Biochemist: The site on stage III sporulation protein SpoAB, from Sporomusaceae, poses a mixed chemical problem: greasy helical surface lies alongside charged side chains. How does a minibinder accommodate both?

The target is MWLKLTGSVLIVAAGSLFGFELAKRYIERPKQIRQLMNGIRSLQSYIHYAAMPLSEAFSQAARGVAAPVSDLLTATGAIMQKDTYLTPQEAITLAVKEMRCRLALNKAEVDDLILFAANLGFMNREEQQKYCGMILSQLEKYEQEALKVKEQNVTMYRYLGVCGGLTLVILIL

The starting binder is GEEKKKKLKELTSLTKYFFYVLIKPVVDDNNAWFDDDDDELVDDMMEEMSPIPKIMTIGMEFVLN

Predicted complex (target, then binder):
């Protein structure tokens, strides 16, 4: 009797944790998009006003944003510093591969970071401000879409976890 | 005995398969951008979540006994 009760509680707890963990990725995506926007603003400032090398700009911009976006920017800067022959695209792609389970960002958001980093060196201040504004506007659109997807899916996956656990208990009792 | 252990192995395998099936749509919604099939990311998420299937297996052992 006590063993079955304890086992039933464990199954429901595991199901609930699973559902909440799946929902977490939907919660994290809009947050990570917002942090990426903040990181891009910082990158623009360090590169444009401080004349900072791109690898150092990534490391410094990481200090102003929350993990895991902070870790992405730090890893990108470190990769660029270690292998000076890599393009910004290659460095960002490698950093993302290292962290793919921790990131909730989609390819579109990462591509915007790559696009920003790859083209900055060929722009004057007016062109840079316009270009940065376009990228940030596109990321804000992605953030709003991510908030909708979050609202549609978080409750559903949380209930799937709890109900899945309960159903399993019922089936094996 | 032996029959209960065989049932537990079958239930554990079925549960792991259900977790995989539930993770795949989440991956498709959130991280479809490096691999055509995304199976590597699903496997990585299963590994990161590994305590959850283990806890469920222990719970099933307790209920079956």
């Amino acid at each position: 009797m006590w063993l079955k009760l304890t086992g039933s509680v464990l199954i429901v707890a595991a199901g609930s944790l699973f559902g909440f963990e799946l929902a977490k990725r939907y919660i994290e995506r809009p947050k990570q998009i917002r942090q990426l926007m903040n990181g891009i603003r910082s990158l623009q400032s360090y590169i444009h006003y401080a004349a900072m090398p791109l690898s150092e700009a990534f490391s410094q911009a990481a200090r102003g944003v929350a993990a895991p976006v902070s870790d992405l920017l730090t890893a990108t800067g470190a990769i660029m510093q270690k292998d000076t022959y890599l393009t910004p695209q290659e460095a960002i792609t490698l950093a993302v591969k290292e962290m793919r389970c921790r990131l909730a960002l989609n390819k579109a958001e990462v591509d915007d970071l790559i696009l920003f980093a790859a083209n900055l060196g060929f722009m004057n201040r007016e062109e840079q401000q316009k270009y940065c504004g376009m990228i940030l506007s596109q990321l804000e659109k992605y953030e709003q879409e991510a908030l909708k997807v979050k609202e549609q899916n978080v409750t559903m996956y949380r209930y799937l976890g709890v109900c899945g656990g309960l159903t399993l208990v019922i089936l094996i009792l | 005995g032996e029959e209960k252990k065989k049932k537990l192995k079958e239930l554990t395998s079925l549960t792991k398969y259900f977790f995989y099936v539930l993770i795949k749509p989440v991956v498709d919604d959130n991280n479809a951008w490096f691999d055509d099939d995304d199976d590597e990311l699903v496997d990585d998420m299963m590994e990161e979540m590994s305590p959850i299937p283990k806890i469920m297996t222990i719970g099933m052992e307790f209920v079956l006994n």

Structural biologist: Its two helices lie against the target, and the connecting loop reaches the target's Val96 and Lys107. All structures and binding verdicts here are computed, not measured. Each step makes substitutions in the baseline, the best binder so far.

Biochemist: Take phenylalanine 34 to leucine and leucine 41 to phenylalanine. Phe34 touches the target's Thr93, Val96 and Lys97; Leu41, its Arg100 and Cys101. What's that likely to do to binding?

Structural biologist: Likely nothing, by prediction, so the baseline stays. Leu34 shifts to the target's Arg100, and Phe41 keeps the old partners. The binder's Asp36 replaces Glu40 in a salt bridge with that arginine, perhaps an even trade.

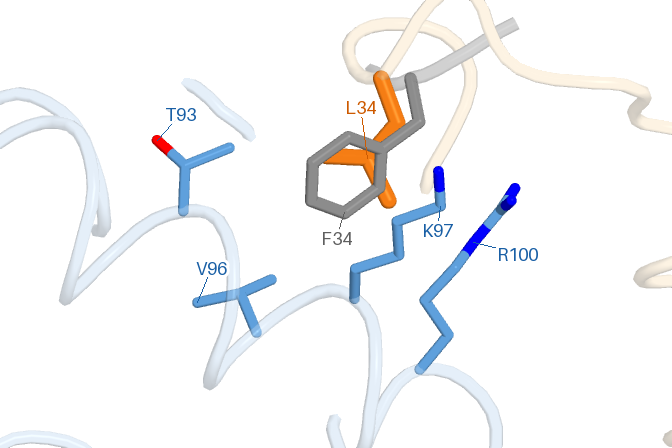
Phenylalanine 34 to leucine, with the old side chain gray, the new one orange, and target Thr93, Val96, Lys97 and Arg100 blue. Throughout, dashed lines are the polar contacts of just the one model drawn; the text counts only contacts that most of the models share.

Biochemist: Verdict on leucine 22 to isoleucine with valine 26 to aspartate? Leu22 meets the target's Phe18; Val26 nestles among its Leu22, Arg25, Tyr26 and Tyr157.

Structural biologist: Predicted to be detrimental, with no reliable placement of the binder. Burying a carboxylate in that largely greasy niche may be costly, though isoleucine could contribute.

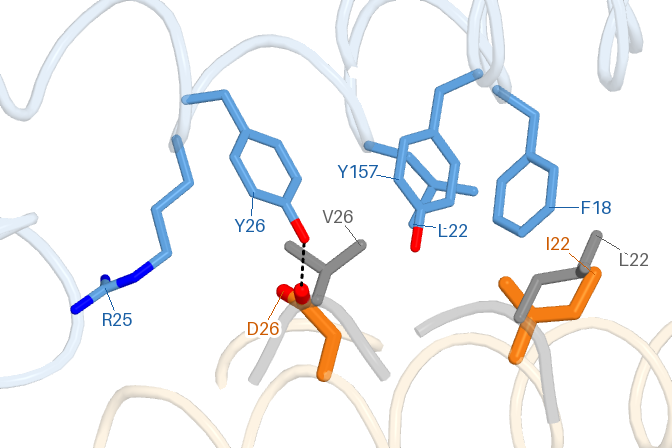
Valine 26 to aspartate and leucine 22 to isoleucine, with target Phe18, Leu22, Arg25, Tyr26 and Tyr157.

Biochemist: Phe19 also touches the target's Phe18, while Glu48 grazes its Cys101. Does phenylalanine 19 to valine with glutamate 48 to leucine reduce affinity?

Structural biologist: No, predicted affinity holds, as does the baseline. Val19 still reaches the target's Phe18, so a ring seems dispensable there, and Leu48 finds no lasting partner.

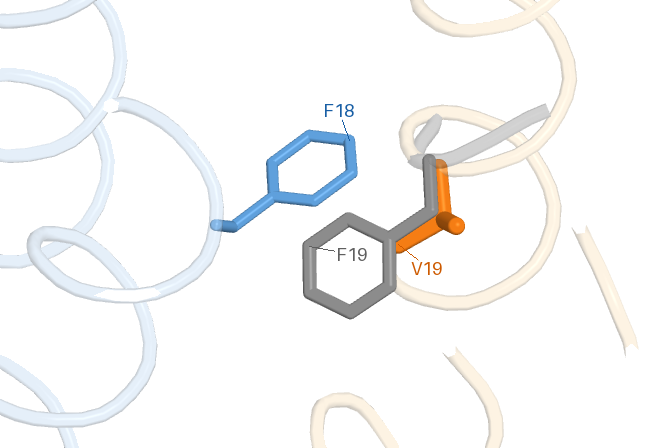
Phenylalanine 19 to valine, beside target Phe18.

Biochemist: Asp44 rests against the target's Cys101, Met45 against its Arg25. Which way, if any, would aspartate 44 to glutamine with methionine 45 to tryptophan move binding?

Structural biologist: It stays put in the prediction, so neither is kept. Trp45 spreads across the target's Leu22, Arg25 and Cys101, but Gln44 only brushes Cys101 and the binder's Glu40 loses its salt bridge, possibly cancelling any gain.

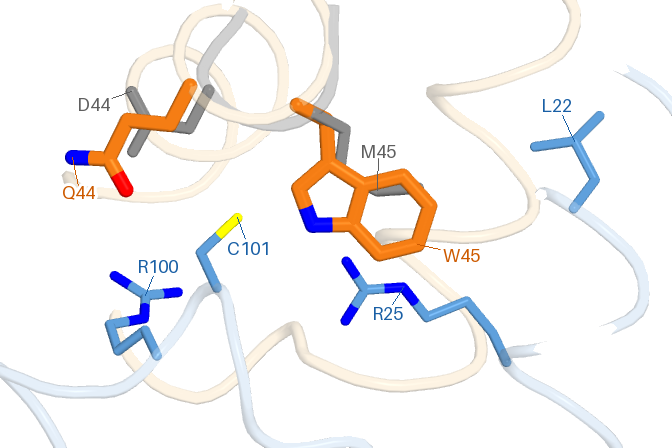
Methionine 45 to tryptophan and aspartate 44 to glutamine, with target Leu22, Arg25, Arg100 and Cys101.

Biochemist: Is leucine 14 to phenylalanine with leucine 41 to isoleucine worth synthesizing for tighter binding? Leu14 has no regular partner; Leu41 touches the target's Arg100 and Cys101.

Structural biologist: Yes, likely: predicted binding improves, and both enter the baseline. Phe14 stays off the interface, Ile41 keeps only the target's Arg100, and the binder's Asn30 gains the target's Arg25. These contacts don't clearly explain the improvement.

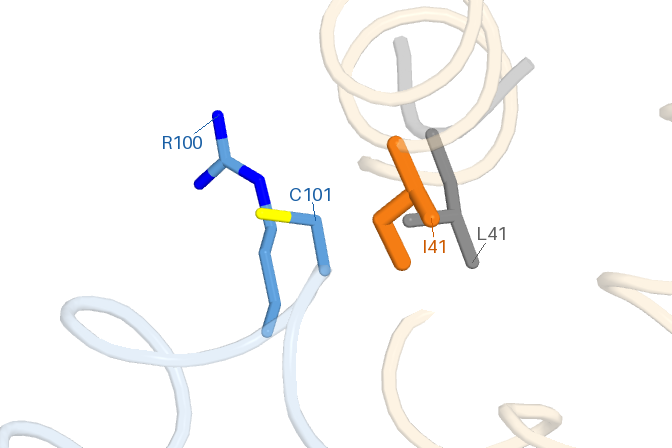
Leucine 41 to isoleucine, with target Arg100 and Cys101.

Biochemist: What's valine 26 to isoleucine with phenylalanine 34 to leucine likely to do to binding? Val26 occupies its niche; Phe34 now lacks a consistent partner.

Structural biologist: Likely diminish it, as modelled. Ile26 loses the target's Arg25 and Tyr157, Leu34 skims its Arg100, and the binder's Asp29 loses its hydrogen bond to the target's Tyr26. The niche may be too snug for isoleucine, and new salt bridges from the binder's Asp36 don't compensate.

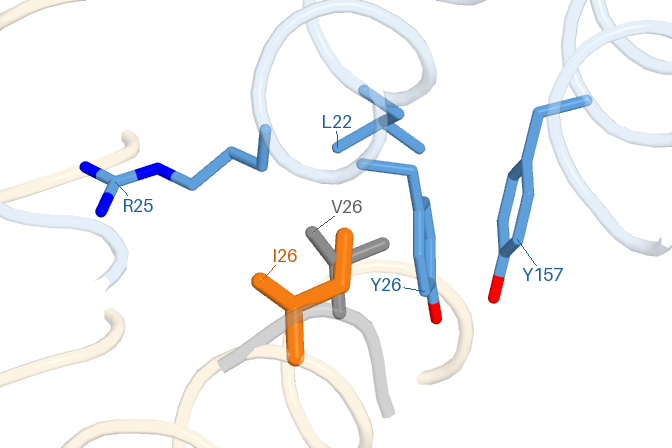
Valine 26 to isoleucine, with target Leu22, Arg25, Tyr26 and Tyr157.

Biochemist: Verdict on methionine 56 to tryptophan with glycine 59 to leucine? Met56 contacts the target's Ala14 and Leu168; Gly59 just brushes its Gly7, Leu10 and Ile11.

Structural biologist: Strongly detrimental in the prediction, and no dependable complex emerges. Both add bulk where the helices approach closely, so crowding is plausible.

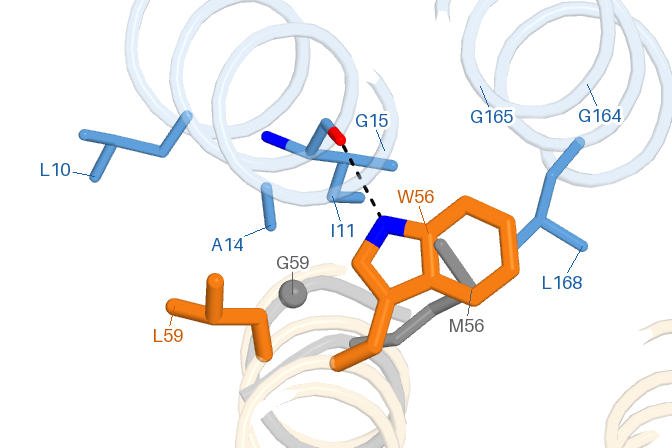
Methionine 56 to tryptophan and glycine 59 to leucine, with target Leu10, Ile11, Ala14 and Leu168.

Biochemist: Does lysine 7 to tryptophan with phenylalanine 19 to asparagine reduce affinity? Lys7 makes no persistent contact; Phe19 leans on the target's Phe18.

Structural biologist: Yes, predicted affinity falls. Trp7 grazes the target's Ile172, and Asn19 still meets its Phe18. Since valine was tolerated, position 19 may simply prefer a nonpolar group, though the tryptophan could be responsible.

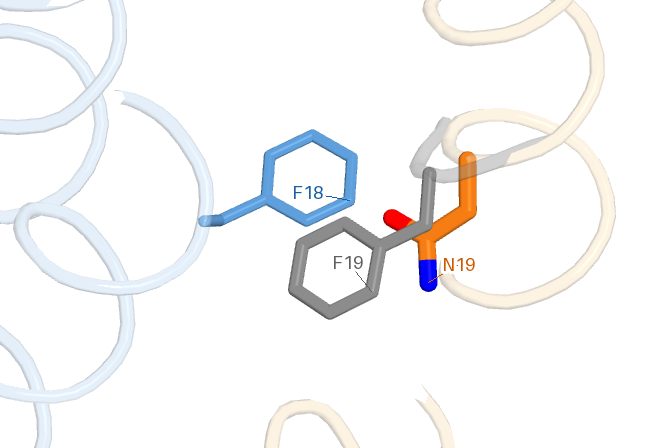
Phenylalanine 19 to asparagine, beside target Phe18.

Biochemist: Asn30 lies against the target's Arg25, Tyr26 and Arg29; Met49, against its Phe18, Glu21 and Leu22. Which way would asparagine 30 to leucine with methionine 49 to phenylalanine move binding?

Structural biologist: Downward, as modelled. Phe49 keeps the same partners, but Leu30 only skims the target's Arg100, and the binder's Val26 loses most of its niche. That end of the first helix seems to be dislodged.

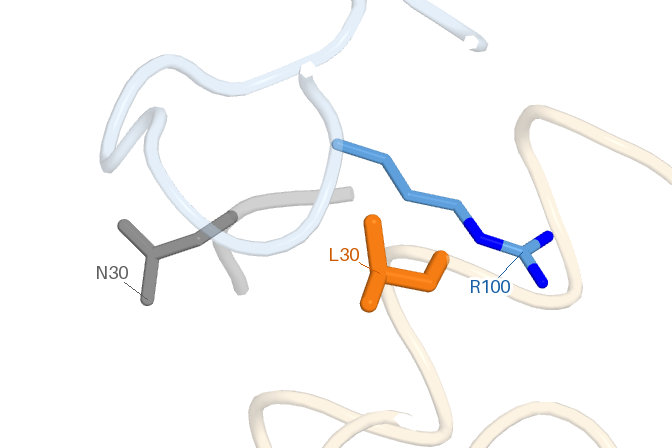
Asparagine 30 to leucine near target Arg100, with the old binder laid onto the new pose.

Biochemist: Is phenylalanine 62 to tyrosine with leucine 64 to aspartate worth making? Phe62 covers the target's Leu3, Thr6, Gly7 and Leu10; Leu64 touches its Ile172.

Structural biologist: No, it is predicted to bind worse. Tyr62 preserves the ring's contacts, but Asp64 hardly reaches the target's Ile172, which the binder's Leu11 also loses. Added polarity likely suits this greasy end poorly.

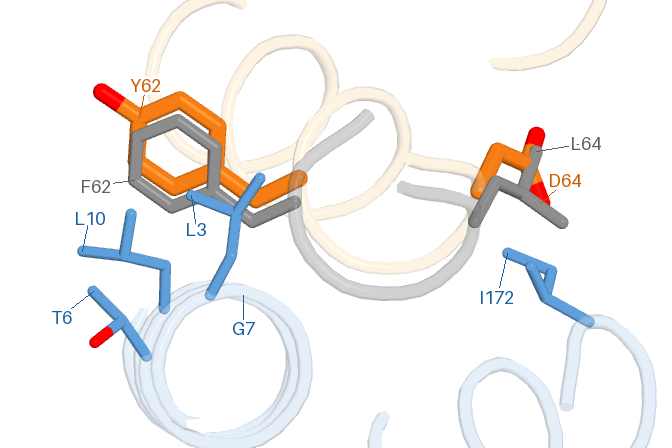
Phenylalanine 62 to tyrosine and leucine 64 to aspartate, with target Leu3, Thr6, Gly7, Leu10 and Ile172.

Biochemist: Ala32 brushes the target's Asn106 and Lys107; Met60 contacts its Ile11, Leu168 and Ile172. What's alanine 32 to arginine with methionine 60 to phenylalanine likely to do to binding?

Structural biologist: It is expected to enhance it, and both join the baseline. Arg32 makes backbone-mediated hydrogen bonds with the target's Asn106 and Lys107, while Phe60 sits against its Ile11 and Ile172. A better-anchored loop or a rigid ring on greasy surface could each account for it.

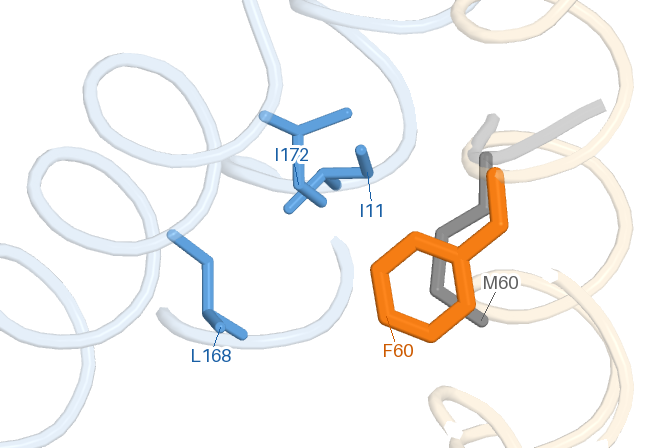
Methionine 60 to phenylalanine, with target Ile11, Leu168 and Ile172.

Biochemist: Verdict on asparagine 30 to isoleucine with glutamate 48 to serine? Asn30 retains its partners and now shares a backbone hydrogen bond with the target's Leu105; Glu48 skims the target's Arg25 and Cys101.

Structural biologist: Markedly detrimental, by prediction. Ile30 adds the target's Ala104 but loses that bond, the binder's Asn31 loses hydrogen bonds too, and Ser48 drops out of contact. Asparagine adopts turn geometries that isoleucine resists, so the loop may be distorted.

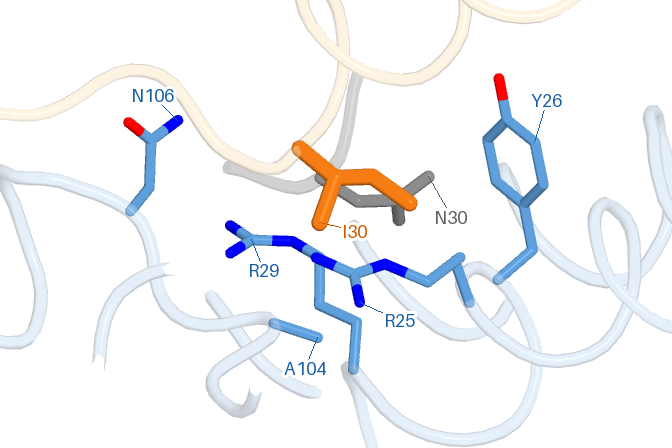
Asparagine 30 to isoleucine, with target Arg25, Tyr26, Arg29, Ala104 and Asn106.

Biochemist: Does aspartate 29 to glutamine with isoleucine 41 to tryptophan reduce affinity? Asp29 hydrogen-bonds to the target's Tyr26; Ile41 rests on its Arg100.

Structural biologist: Yes, predicted affinity drops sharply. Both replacements keep those interactions, yet the binder's Leu22, Val26 and Asn30 each lose contact with part of the target. The larger side chains may nudge the first helix out of position.

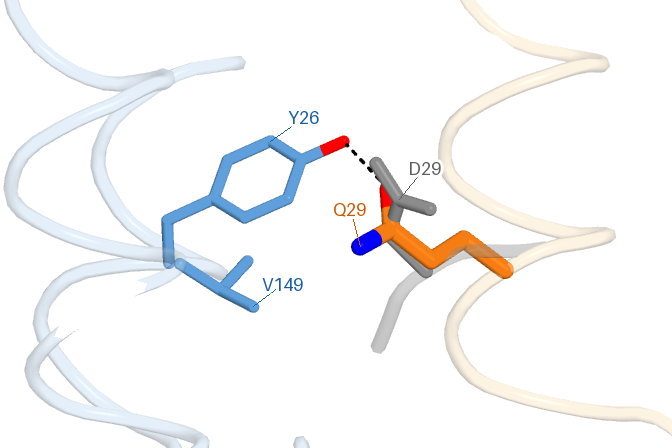
Aspartate 29 to glutamine, with target Tyr26 and Val149.

Biochemist: Which way would isoleucine 41 to aspartate with isoleucine 52 to leucine move binding? Ile41 meets the target's Arg100; Ile52, its Ala14, Leu17 and Phe18.

Structural biologist: Steeply downward in the prediction, even though Asp41 forms a salt bridge with the target's Arg100. Leu52 loses the target's Ala14, and the binder's Asn30 loses its backbone bond. Charge pairing apparently cannot repay the disturbed fit.

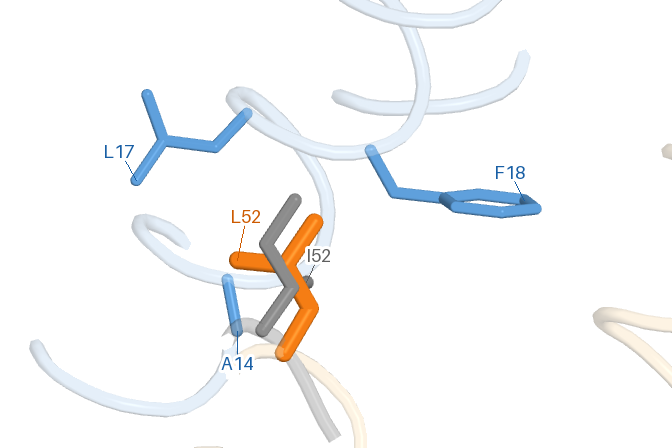
Isoleucine 52 to leucine, with target Ala14, Leu17 and Phe18.

Biochemist: Neither Val27 nor Phe34 holds a stable target contact. Is valine 27 to threonine with phenylalanine 34 to aspartate worth synthesizing?

Structural biologist: Yes, it is expected to bind better and becomes the baseline. Neither new residue engages the target directly, but the binder's Trp33 gains the target's Arg100, and Asp38 replaces Glu40 as its salt-bridge partner. Any benefit is probably indirect, perhaps a better-settled loop.

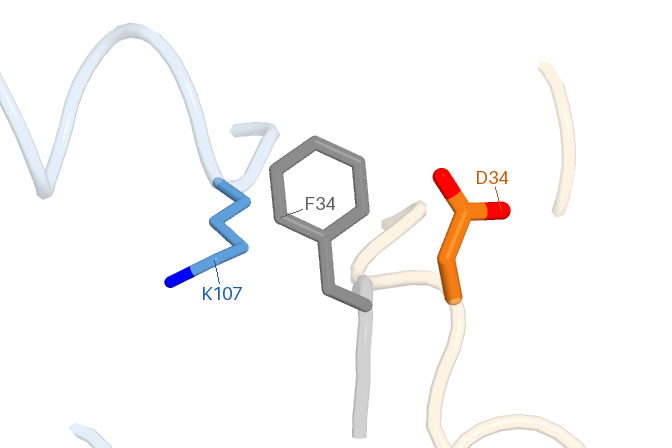
Phenylalanine 34 to aspartate, with target Lys107.

Biochemist: What's valine 26 to alanine with asparagine 30 to aspartate likely to do to binding? Val26 fills its niche; Asn30 meets the target's Arg25, Tyr26, Arg29 and Leu105.

Structural biologist: The prediction has it greatly diminished, and the binder's placement becomes uncertain. Alanine may underfill the niche while aspartate unsettles the turn, despite the target's nearby arginines.

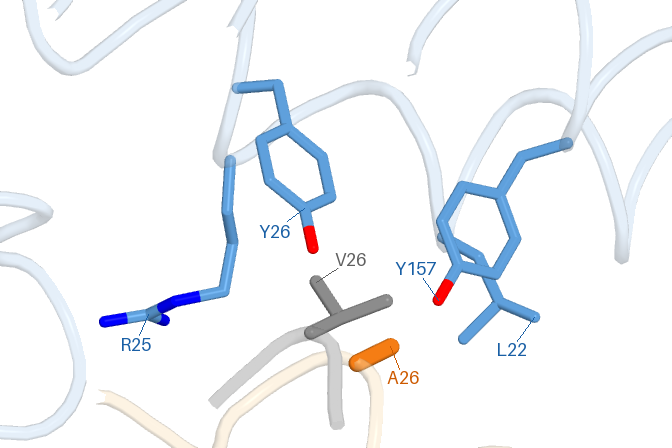
Valine 26 to alanine, with target Leu22, Arg25, Tyr26 and Tyr157.

Biochemist: Verdict on valine 26 to alanine with valine 63 to leucine? Val26 sits as before; Val63 touches the target's Gly7, Ile172 and Leu173.

Structural biologist: Predicted to be severely detrimental. Ala26 retains only the target's Tyr26, and Leu63 trades the target's Gly7 for Lys4. Every replacement of Val26 accompanies a decline, suggesting a size-selective niche, although none comes alone.

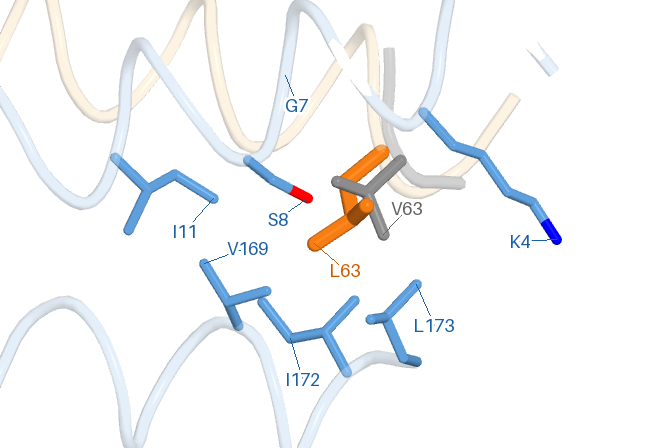
Valine 63 to leucine, with target Lys4, Gly7, Ile172 and Leu173.

Biochemist: Which design comes out best overall?

Structural biologist: The one carrying Phe14, Thr27, Arg32, Asp34, Ile41 and Phe60, predicted to bind far better than the start.

Its sequence is GEEKKKKLKELTSFTKYFFYVLIKPVTDDNNRWDDDDDDEIVDDMMEEMSPIPKIMTIGFEFVLN

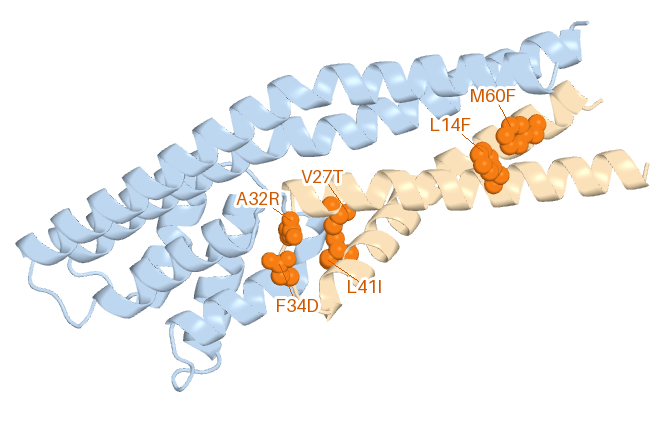
The final complex, with the target pale blue, the binder pale orange, and side chains differing from the start as orange spheres.

Biochemist: So what does this target want?

Structural biologist: The predictions favor a closely fitted nonpolar face, with the caveat that paired substitutions blur individual credit. The binder's Phe19, Leu22, Ile23, Met49 and Ile52 surround the target's Phe18, and Val26 suits the niche beside the target's Tyr26. Further along, the binder's Met56, Phe60, Phe62 and Val63 cover greasy helical surface, with little Gly59 apparently permitting a close approach.

Around the loop, they favor polar anchoring: the binder's Asp29 bonding to the target's Tyr26, and its Asn30, Asn31 and Arg32 making hydrogen bonds, largely through backbone. The target's Arg100 takes salt bridges from the binder's Asp35 and Asp38, and nonpolar contact from Trp33 and Ile41.

They argue against resizing the binder's Val26, replacing Asn30, adding bulk at 56 and 59 together, putting polar groups on the greasy face, or trading snug packing for a salt bridge.